The target is a bacterial protein containing a trigger factor ribosome-binding domain.

Target sequence: MIDIEFKLNGRKVRPNDIANELERAMLKQVQDNIAEKLRGIRDPETGEAPKVTVKGRGLNDLSFEVSGSEALVAEVKRRLS

Starting nanobody, numbered sequentially along the chain: QVQLQESGGGLVQPGGSLRLSCAASGSITDYHNVGWYRQAPGKQREPVAISLTAGITPYAEPVKGRFTISRDNAQNKVYLQMNSLKPEDTAVYYCWLRHVKTGQGSWGQGTQVTVSS

The two are predicted to dock like this:
Amino acid sequence: MIDIEFKLNGRKVRPNDIANELERAMLKQVQDNIAEKLRGIRDPETGEAPKVTVKGRGLNDLSFEVSGSEALVAEVKRRLS
Amino acid sequence: QVQLQESGGGLVQPGGSLRLSCAASGSITDYHNVGWYRQAPGKQREPVAISLTAGITPYAEPVKGRFTISRDNAQNKVYLQMNSLKPEDTAVYYCWLRHVKTGQGSWGQGTQVTVSS
């Protein structure tokens, strides 16, 4: 199972913690899309699924950060390019 | 700084369709995050459709399934196809771009969409 974390304005949040209903639903779509695009990818060194951090100030200011081995990071970036 | 100009708004009956265009003054290839927002009278500007890297395109729940965001990097344009329009879609629609690496962002001046019989 892929681990997707959100950091908005420098704070860890879950989509369910977002009060604005439109933003909450749109962040859940981002989460679901990342999970779909990275389905099946495993770190060749550890065998673990990727960990992805979605960070920014809001929906119009999001970027993605991936942690893991260099090989895993390269593969995830390729799929998210 | 890239300048943006929306077009394609107008008056349309409920159930109708419109295609909004957002023309950029320069290349948008390096603007990985693009979006459409709208503002109805007396309300705050709200997100409608956003296109992020990797083809991830979240939509606001009221428009999901009816609106489609797309882009044409060769023509430096971003589009919003709006189908099955409803009176509650009446608003000024703004396009927006943000350069992922520099953080530079630009907003258009807006185009009015009015859905009324």

All structures and outcomes here are computational predictions of the binding interface, not measurements.

What happens when the nanobody's Trp96, in CDR3, is mutated to Thr?

Result: Predicted affinity increases, and this variant becomes the reference. Trp96 rested against Asn60 in a target loop, which Thr only grazes. The binder's Asn33 and Ile50 now meet Asn60 instead, with Asn33 hydrogen bonding to its backbone. Removing the bulky ring may let the loop settle closer.

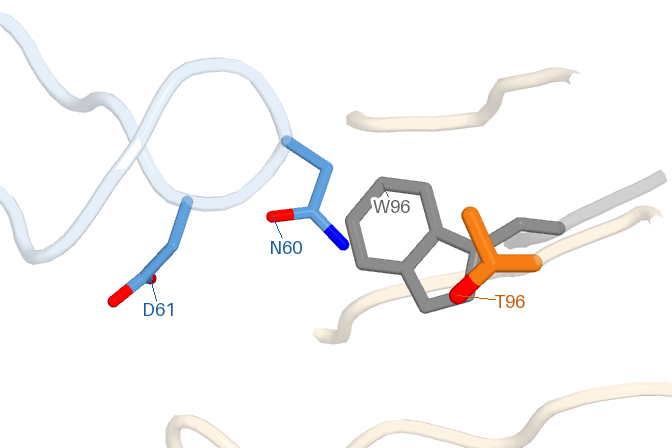
Trp96 to Thr near target Asn60 and Asp61, with the old side chain in gray, the new one in orange and target residues in blue. Only one of the repeated predictions is pictured each time, with dashes for its possible hydrogen bonds; a bond that most other predictions lack is treated as absent in the text.

How does Ile50 to Pro, in CDR2, fare?

Result: Predicted affinity is essentially unchanged, so Ile50 stays. Pro keeps the contact with target Leu59 but trades Asn60 for Met26. The binder's Asn33 loses its hydrogen bond to Asn60, while new contacts form with target Asp61 and Ser63. These gains and losses may cancel.

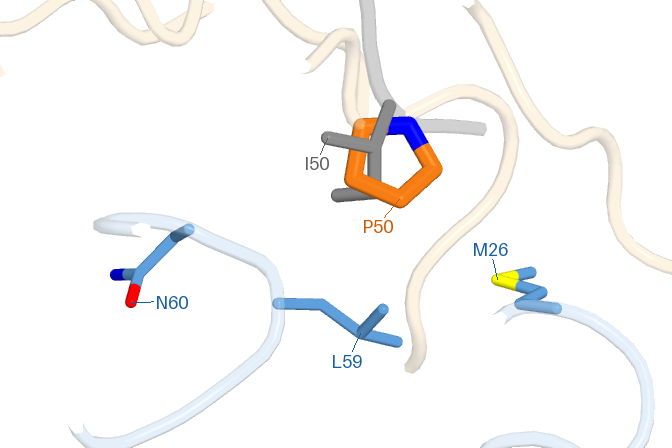
Ile50 to Pro, with target Met26, Leu59 and Asn60.

What about three CDR2 mutations together: Ile50 to Leu, Thr53 to Glu and Tyr59 to Ile?

Result: The variant performs about as well as the reference in silico and is not kept. Leu50, like Pro, shifts from target Asn60 to Met26. Glu53 adds a hydrogen bond to the backbone of target Phe64, but the binder's Leu52 loses touch with Val30 and Leu62. Position 59 bonds to target Gln29 through its backbone, which Ile does just as Tyr did.

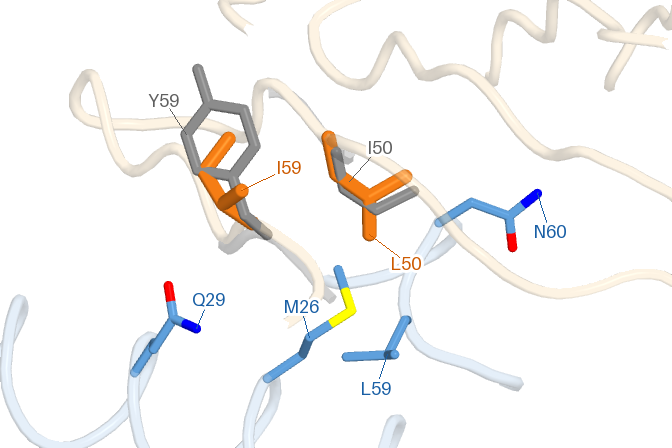
Ile50 to Leu and Tyr59 to Ile, with target Met26, Gln29, Leu59 and Asn60.

Does Val100 to Thr, in CDR3, make a difference?

Result: Predicted binding holds level, and Val100 remains. Val only brushes Ser63 on a target strand, and the similarly sized Thr makes no consistent contact, so there seems little to gain or lose.

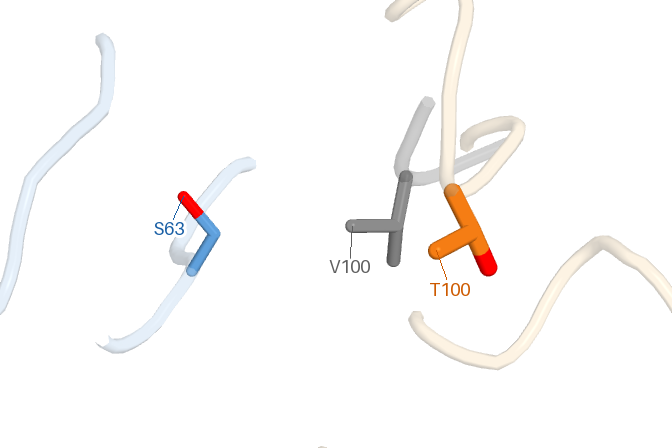
Val100 to Thr beside target Ser63.

What does Arg98 to Tyr do in the same loop?

Result: This is a better predicted binder and the new reference. Arg98 formed a salt bridge with target Asp61, but also brought its positive charge close to target Arg57. Neutral Tyr still lies against Asp61, suggesting that relief from the repulsion is worth more than the salt bridge.

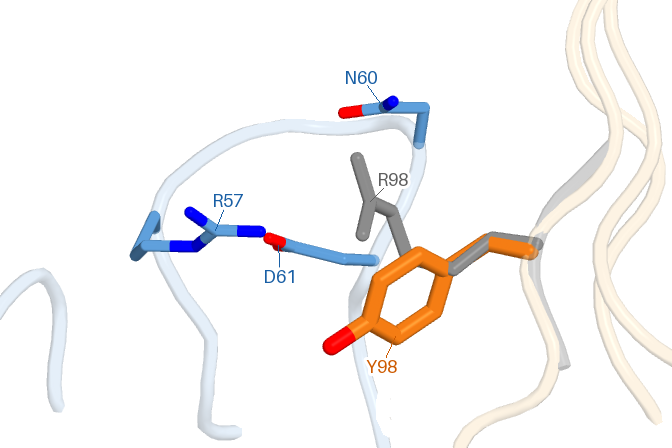
Arg98 to Tyr, with target Arg57, Asn60 and Asp61.

How does the binder respond to Asn33 to His in CDR1, combined with Ile50 to Phe and Ile56 to Leu in CDR2?

Result: Predicted affinity decreases sharply, and the reference stands. His33 keeps the hydrogen bond to the backbone of target Leu62 but loses the one to Asn60. Phe50 adds contact with Met26, and Leu56 moves from Val30 to Ile34 on the target helix. The binder's Leu52 and Thr53 both come away from target Phe64. The larger rings may disturb a close fit, but no single mutation can be blamed.

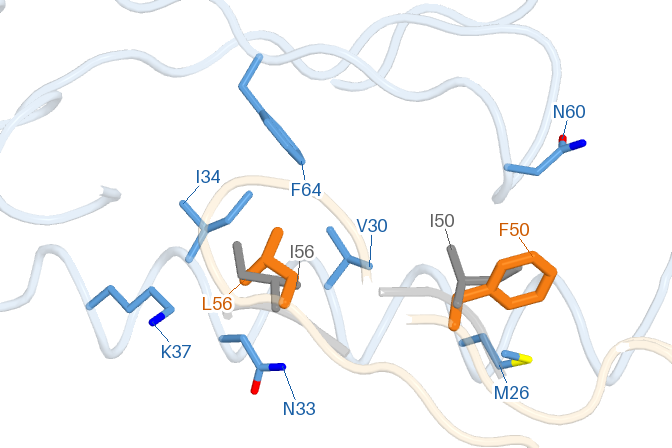
Ile56 to Leu and Ile50 to Phe, with target residues including Met26, Val30, Ile34, Asn60 and Phe64.

What comes of Gly55 to Ala in CDR2, along with Val100 to Lys and Gln104 to Arg in CDR3?

Result: The variant outperforms the reference in silico, and all three mutations carry forward. Gly55 had no consistent contact, whereas Ala's methyl group meets target Lys37 and Leu80. The binder's Thr53 shifts from Phe64 to the target's C-terminal Leu80 and Ser81, and Ile56 also reaches Leu80, though Ala54 loses its backbone hydrogen bond to Lys37. Lys100 touches target Ser63, as Val did, and position 104 has no lasting contact either way. The CDR2 rearrangement plausibly helps, but this variant cannot apportion credit.

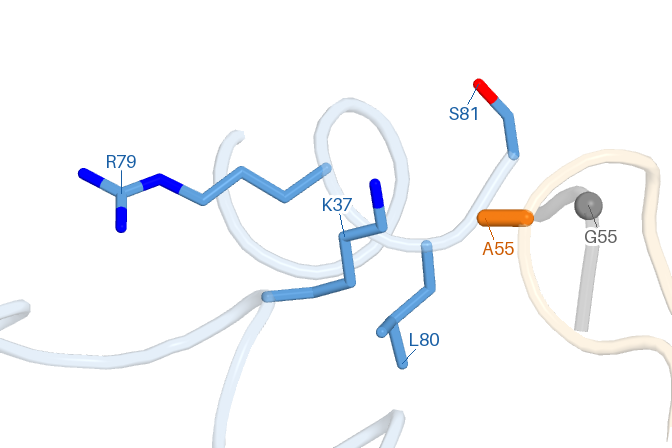
Gly55 to Ala, with target Lys37, Arg79, Leu80 and Ser81.

What if Ala55 returns to Gly, Tyr98 to Arg and Arg104 to Gln?

Result: This is a much poorer predicted binder, so the reversions are dropped. Gly55 gives up target Lys37 and Leu80, and the binder's Thr53 loses its hold on the C-terminus, including a hydrogen bond to the Leu80 backbone. Arg98 again sits near target Arg57, while Gln104 makes no stable contact. Lost packing and renewed repulsion could both contribute.

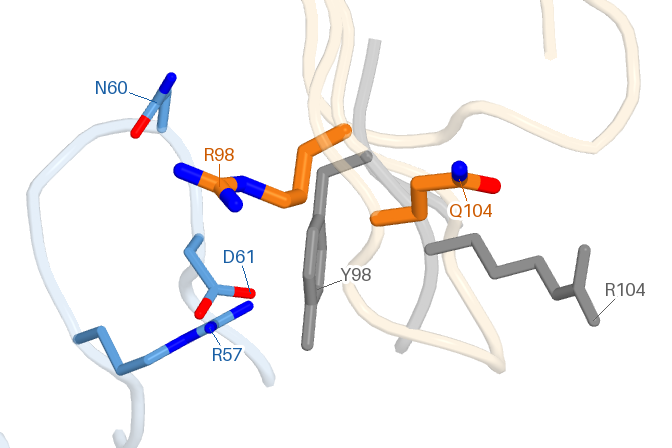
Tyr98 to Arg and Arg104 to Gln, with target Arg57, Asn60 and Asp61.

What is the effect of Pro58 to Glu, in CDR2?

Result: Predicted affinity falls steeply, and Pro58 is retained. Pro nestles against Met26, Gln29 and Val30 on the target helix. Glu gains hydrogen bonds to target Gln29 and Asn33 but leaves Met26, and the binder's Leu52 loses Val30. A compact, rigid, nonpolar ring appears to suit this greasy patch better than a flexible charged chain, even one that hydrogen bonds.

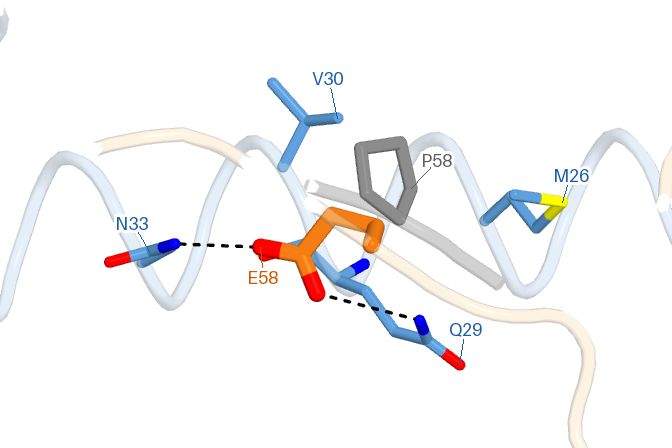
Pro58 to Glu, with target Met26, Gln29, Val30 and Asn33.

What does Lys100 to Val do on its own?

Result: The variant underperforms in silico, so Lys100 stays. This isolates one of the mutations adopted with Ala55 and shows that it contributes. Both side chains touch target Ser63, however, and the small shifts around target Leu22 and Met26 offer no clear explanation.

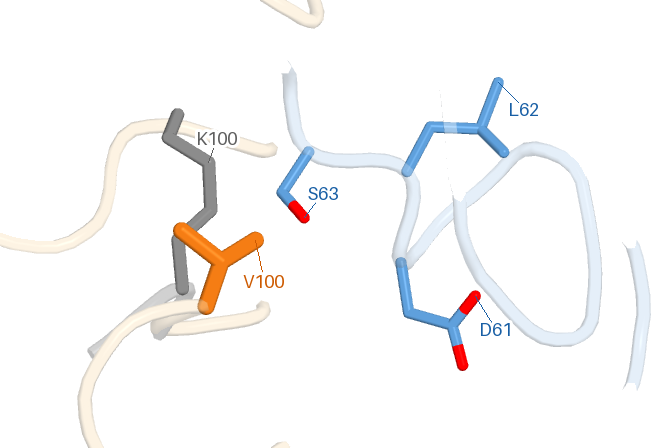
Lys100 to Val, with target Asp61, Leu62 and Ser63.

How does Ile56 to Asn play out in CDR2?

Result: Predicted affinity drops substantially, and the mutation is set aside. Ile56 bridges the target's Val30 and Asn33, Phe64 on the strand and Leu80 near the C-terminus. Asn hydrogen bonds to target Asn33 but loses Phe64 and Leu80, and the neighboring Ala55 no longer rests on Lys37 or Leu80. A polar amide is probably a poor substitute for hydrocarbon in this largely hydrophobic cluster.

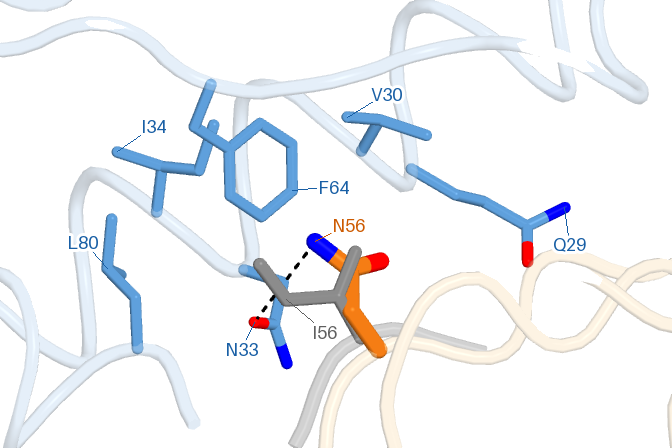
Ile56 to Asn, with target residues including Val30, Asn33, Phe64 and Leu80.

And Ile50 to Met?

Result: Met makes a poorer predicted binder, leaving Ile50 in place. It touches the same target residues, Leu59 and Asn60, but farther away Ala55 loses target Lys37 and Lys100 loses Ser63. Since Pro, and Leu in combination, were tolerated earlier, the longer side chain may be nudging the nanobody out of position.

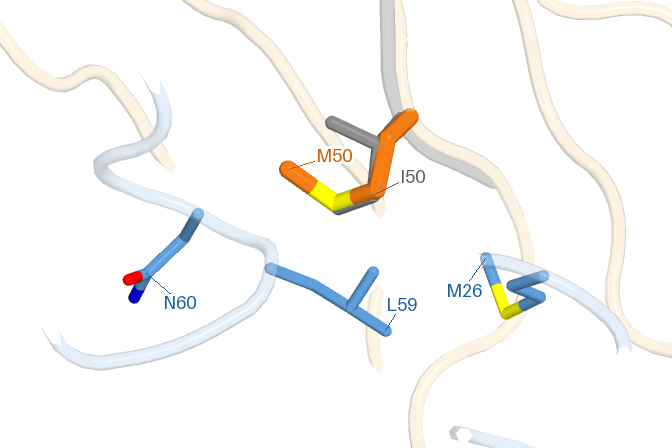
Ile50 to Met, with target Met26, Leu59 and Asn60.

What follows from Ala54 to Leu, Ile56 to Tyr and Pro58 to Lys, all in CDR2?

Result: The variant underperforms badly in silico and is discarded. No reliable binding arrangement is predicted, so its contacts cannot be interpreted. In the reference, Ala54 only skims target Ser81, but Ile56 and Pro58 cover the hydrophobic patch around Val30. Enlarging all three, and adding a charge, may be more than that surface can accommodate.

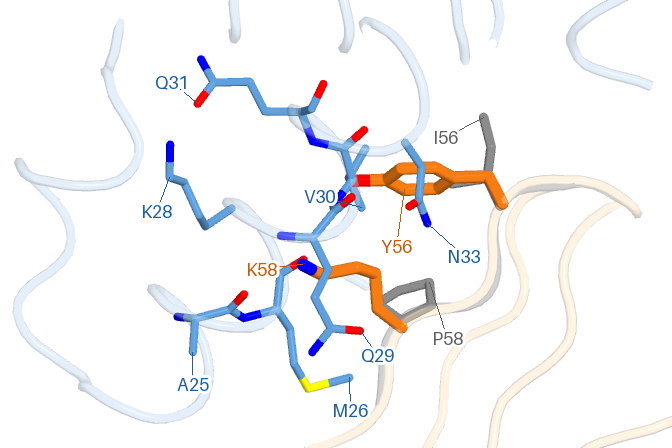
Ile56 to Tyr and Pro58 to Lys, overlaid on the reference's pose near target Met26, Gln29, Val30 and Asn33.

How do the binder's Asn33 to Gln, Tyr59 to Arg and Tyr98 to Gln work together?

Result: Predicted affinity decreases markedly, and none is adopted. The longer Gln33 bonds to the backbone of target Leu59 and Leu62, where Asn bonded to Asn60 and Leu62. Arg59 preserves the backbone bond to target Gln29, and Gln98 touches Asn60 as well as Asp61. Meanwhile the binder's Ile50 loses Asn60 and Ala55 loses Leu80. An altered grip on the target loop may be responsible, though the mutations cannot be separated.

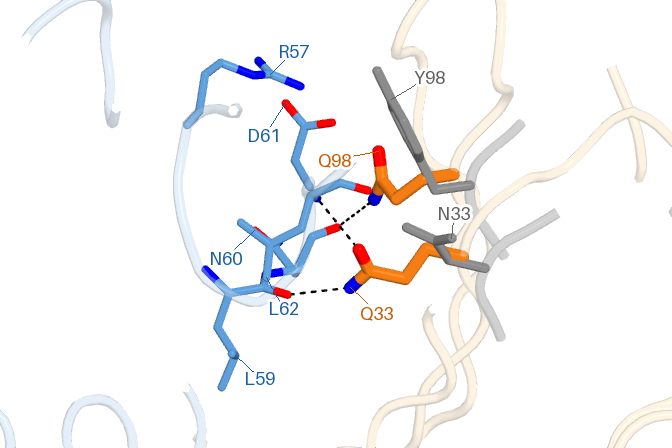
The binder's Asn33 to Gln and Tyr98 to Gln, with target Arg57, Leu59, Asn60, Asp61 and Leu62.

What happens with Leu52 to Phe, in CDR2?

Result: This is a far poorer predicted binder, and Leu52 is kept. Leu fits among target Val30, Leu62 and Phe64. Phe retains these and adds Ser63, but the binder's Ile56 loses Phe64 and Leu80, and Ile50 loses Asn60. The ring seems to make its extra contact by displacing its neighbors.

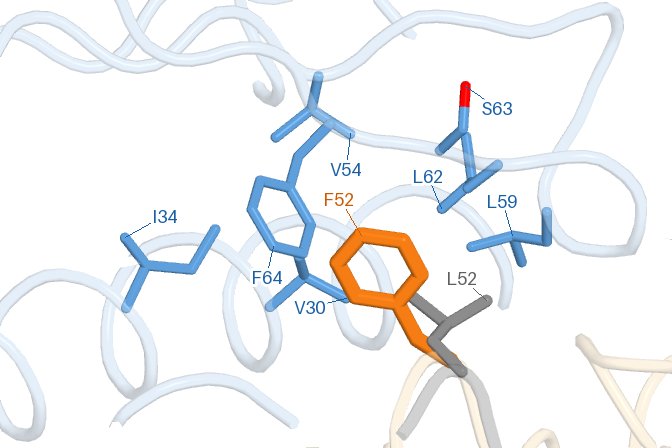
Leu52 to Phe, with target residues including Val30, Leu62, Ser63 and Phe64.

What about Ala55 to Gly, Pro58 to Ala and Tyr98 to Arg?

Result: The variant falls far short of the reference in silico and is not carried forward. Gly55 only grazes target Lys37, Ala58 no longer reaches Val30, and the binder's Thr53 leaves Leu80 and Ser81. Arg98 regains its salt bridge to target Asp61 and bonds to the Asn60 backbone, but again lies near Arg57. Thinner packing and like-charge repulsion are both plausible causes.

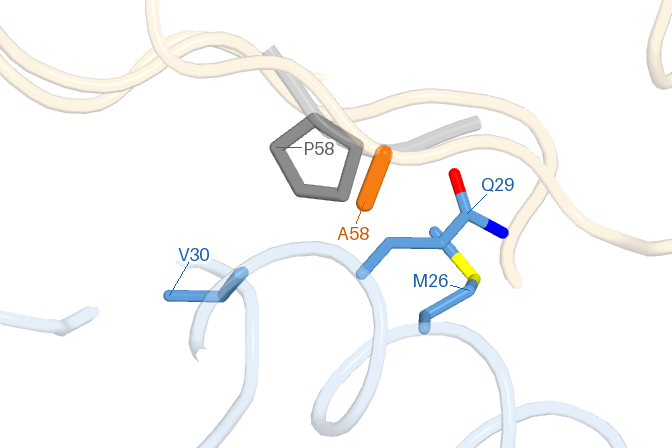
Pro58 to Ala, with target Met26, Gln29 and Val30.

The best design overall carries Gly55 to Ala, Trp96 to Thr, Arg98 to Tyr, Val100 to Lys and Gln104 to Arg. It is a much better predicted binder than the starting nanobody, with a confidently modelled interface.

Final sequence: QVQLQESGGGLVQPGGSLRLSCAASGSITDYHNVGWYRQAPGKQREPVAISLTAAITPYAEPVKGRFTISRDNAQNKVYLQMNSLKPEDTAVYYCTLYHKKTGRGSWGQGTQVTVSS

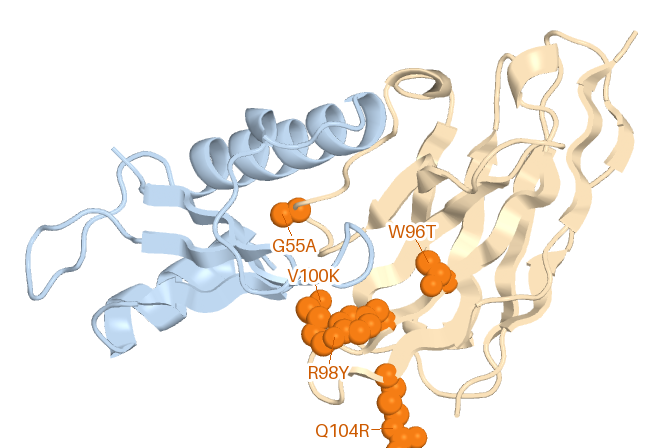
The final complex, with the target in pale blue, the binder in pale orange and side chains that differ from the start as orange spheres.

Against this target, the predictions favor a snug, nonpolar CDR2. The binder's Leu52, Ile56 and Pro58 cover the surface formed by target Met26, Val30, Leu62, Phe64 and Leu80, while Ala55 and Thr53 extend the interface toward the C-terminus. Position 50 suits a compact hydrophobic residue such as Ile. Framework residues, including Pro47 and Ala60, add contact around target Leu22.

Along the target's Arg57 to Leu62 loop, the predictions favor Thr over bulky Trp at binder position 96 and neutral Tyr at 98. The binder's Asn33 hydrogen bonds to that loop's backbone and looks worth keeping, although it was only replaced alongside other mutations. Lys is preferred to Val at 100 for reasons that remain unclear, and Arg104 has no demonstrated role.

The changes to avoid are a positive charge at 98 beside target Arg57, extra bulk at 52, Met at 50, and polar or charged replacements such as Asn56 and Glu58. At those last two positions, new hydrogen bonds do not make up for the loss of close hydrophobic packing in these models.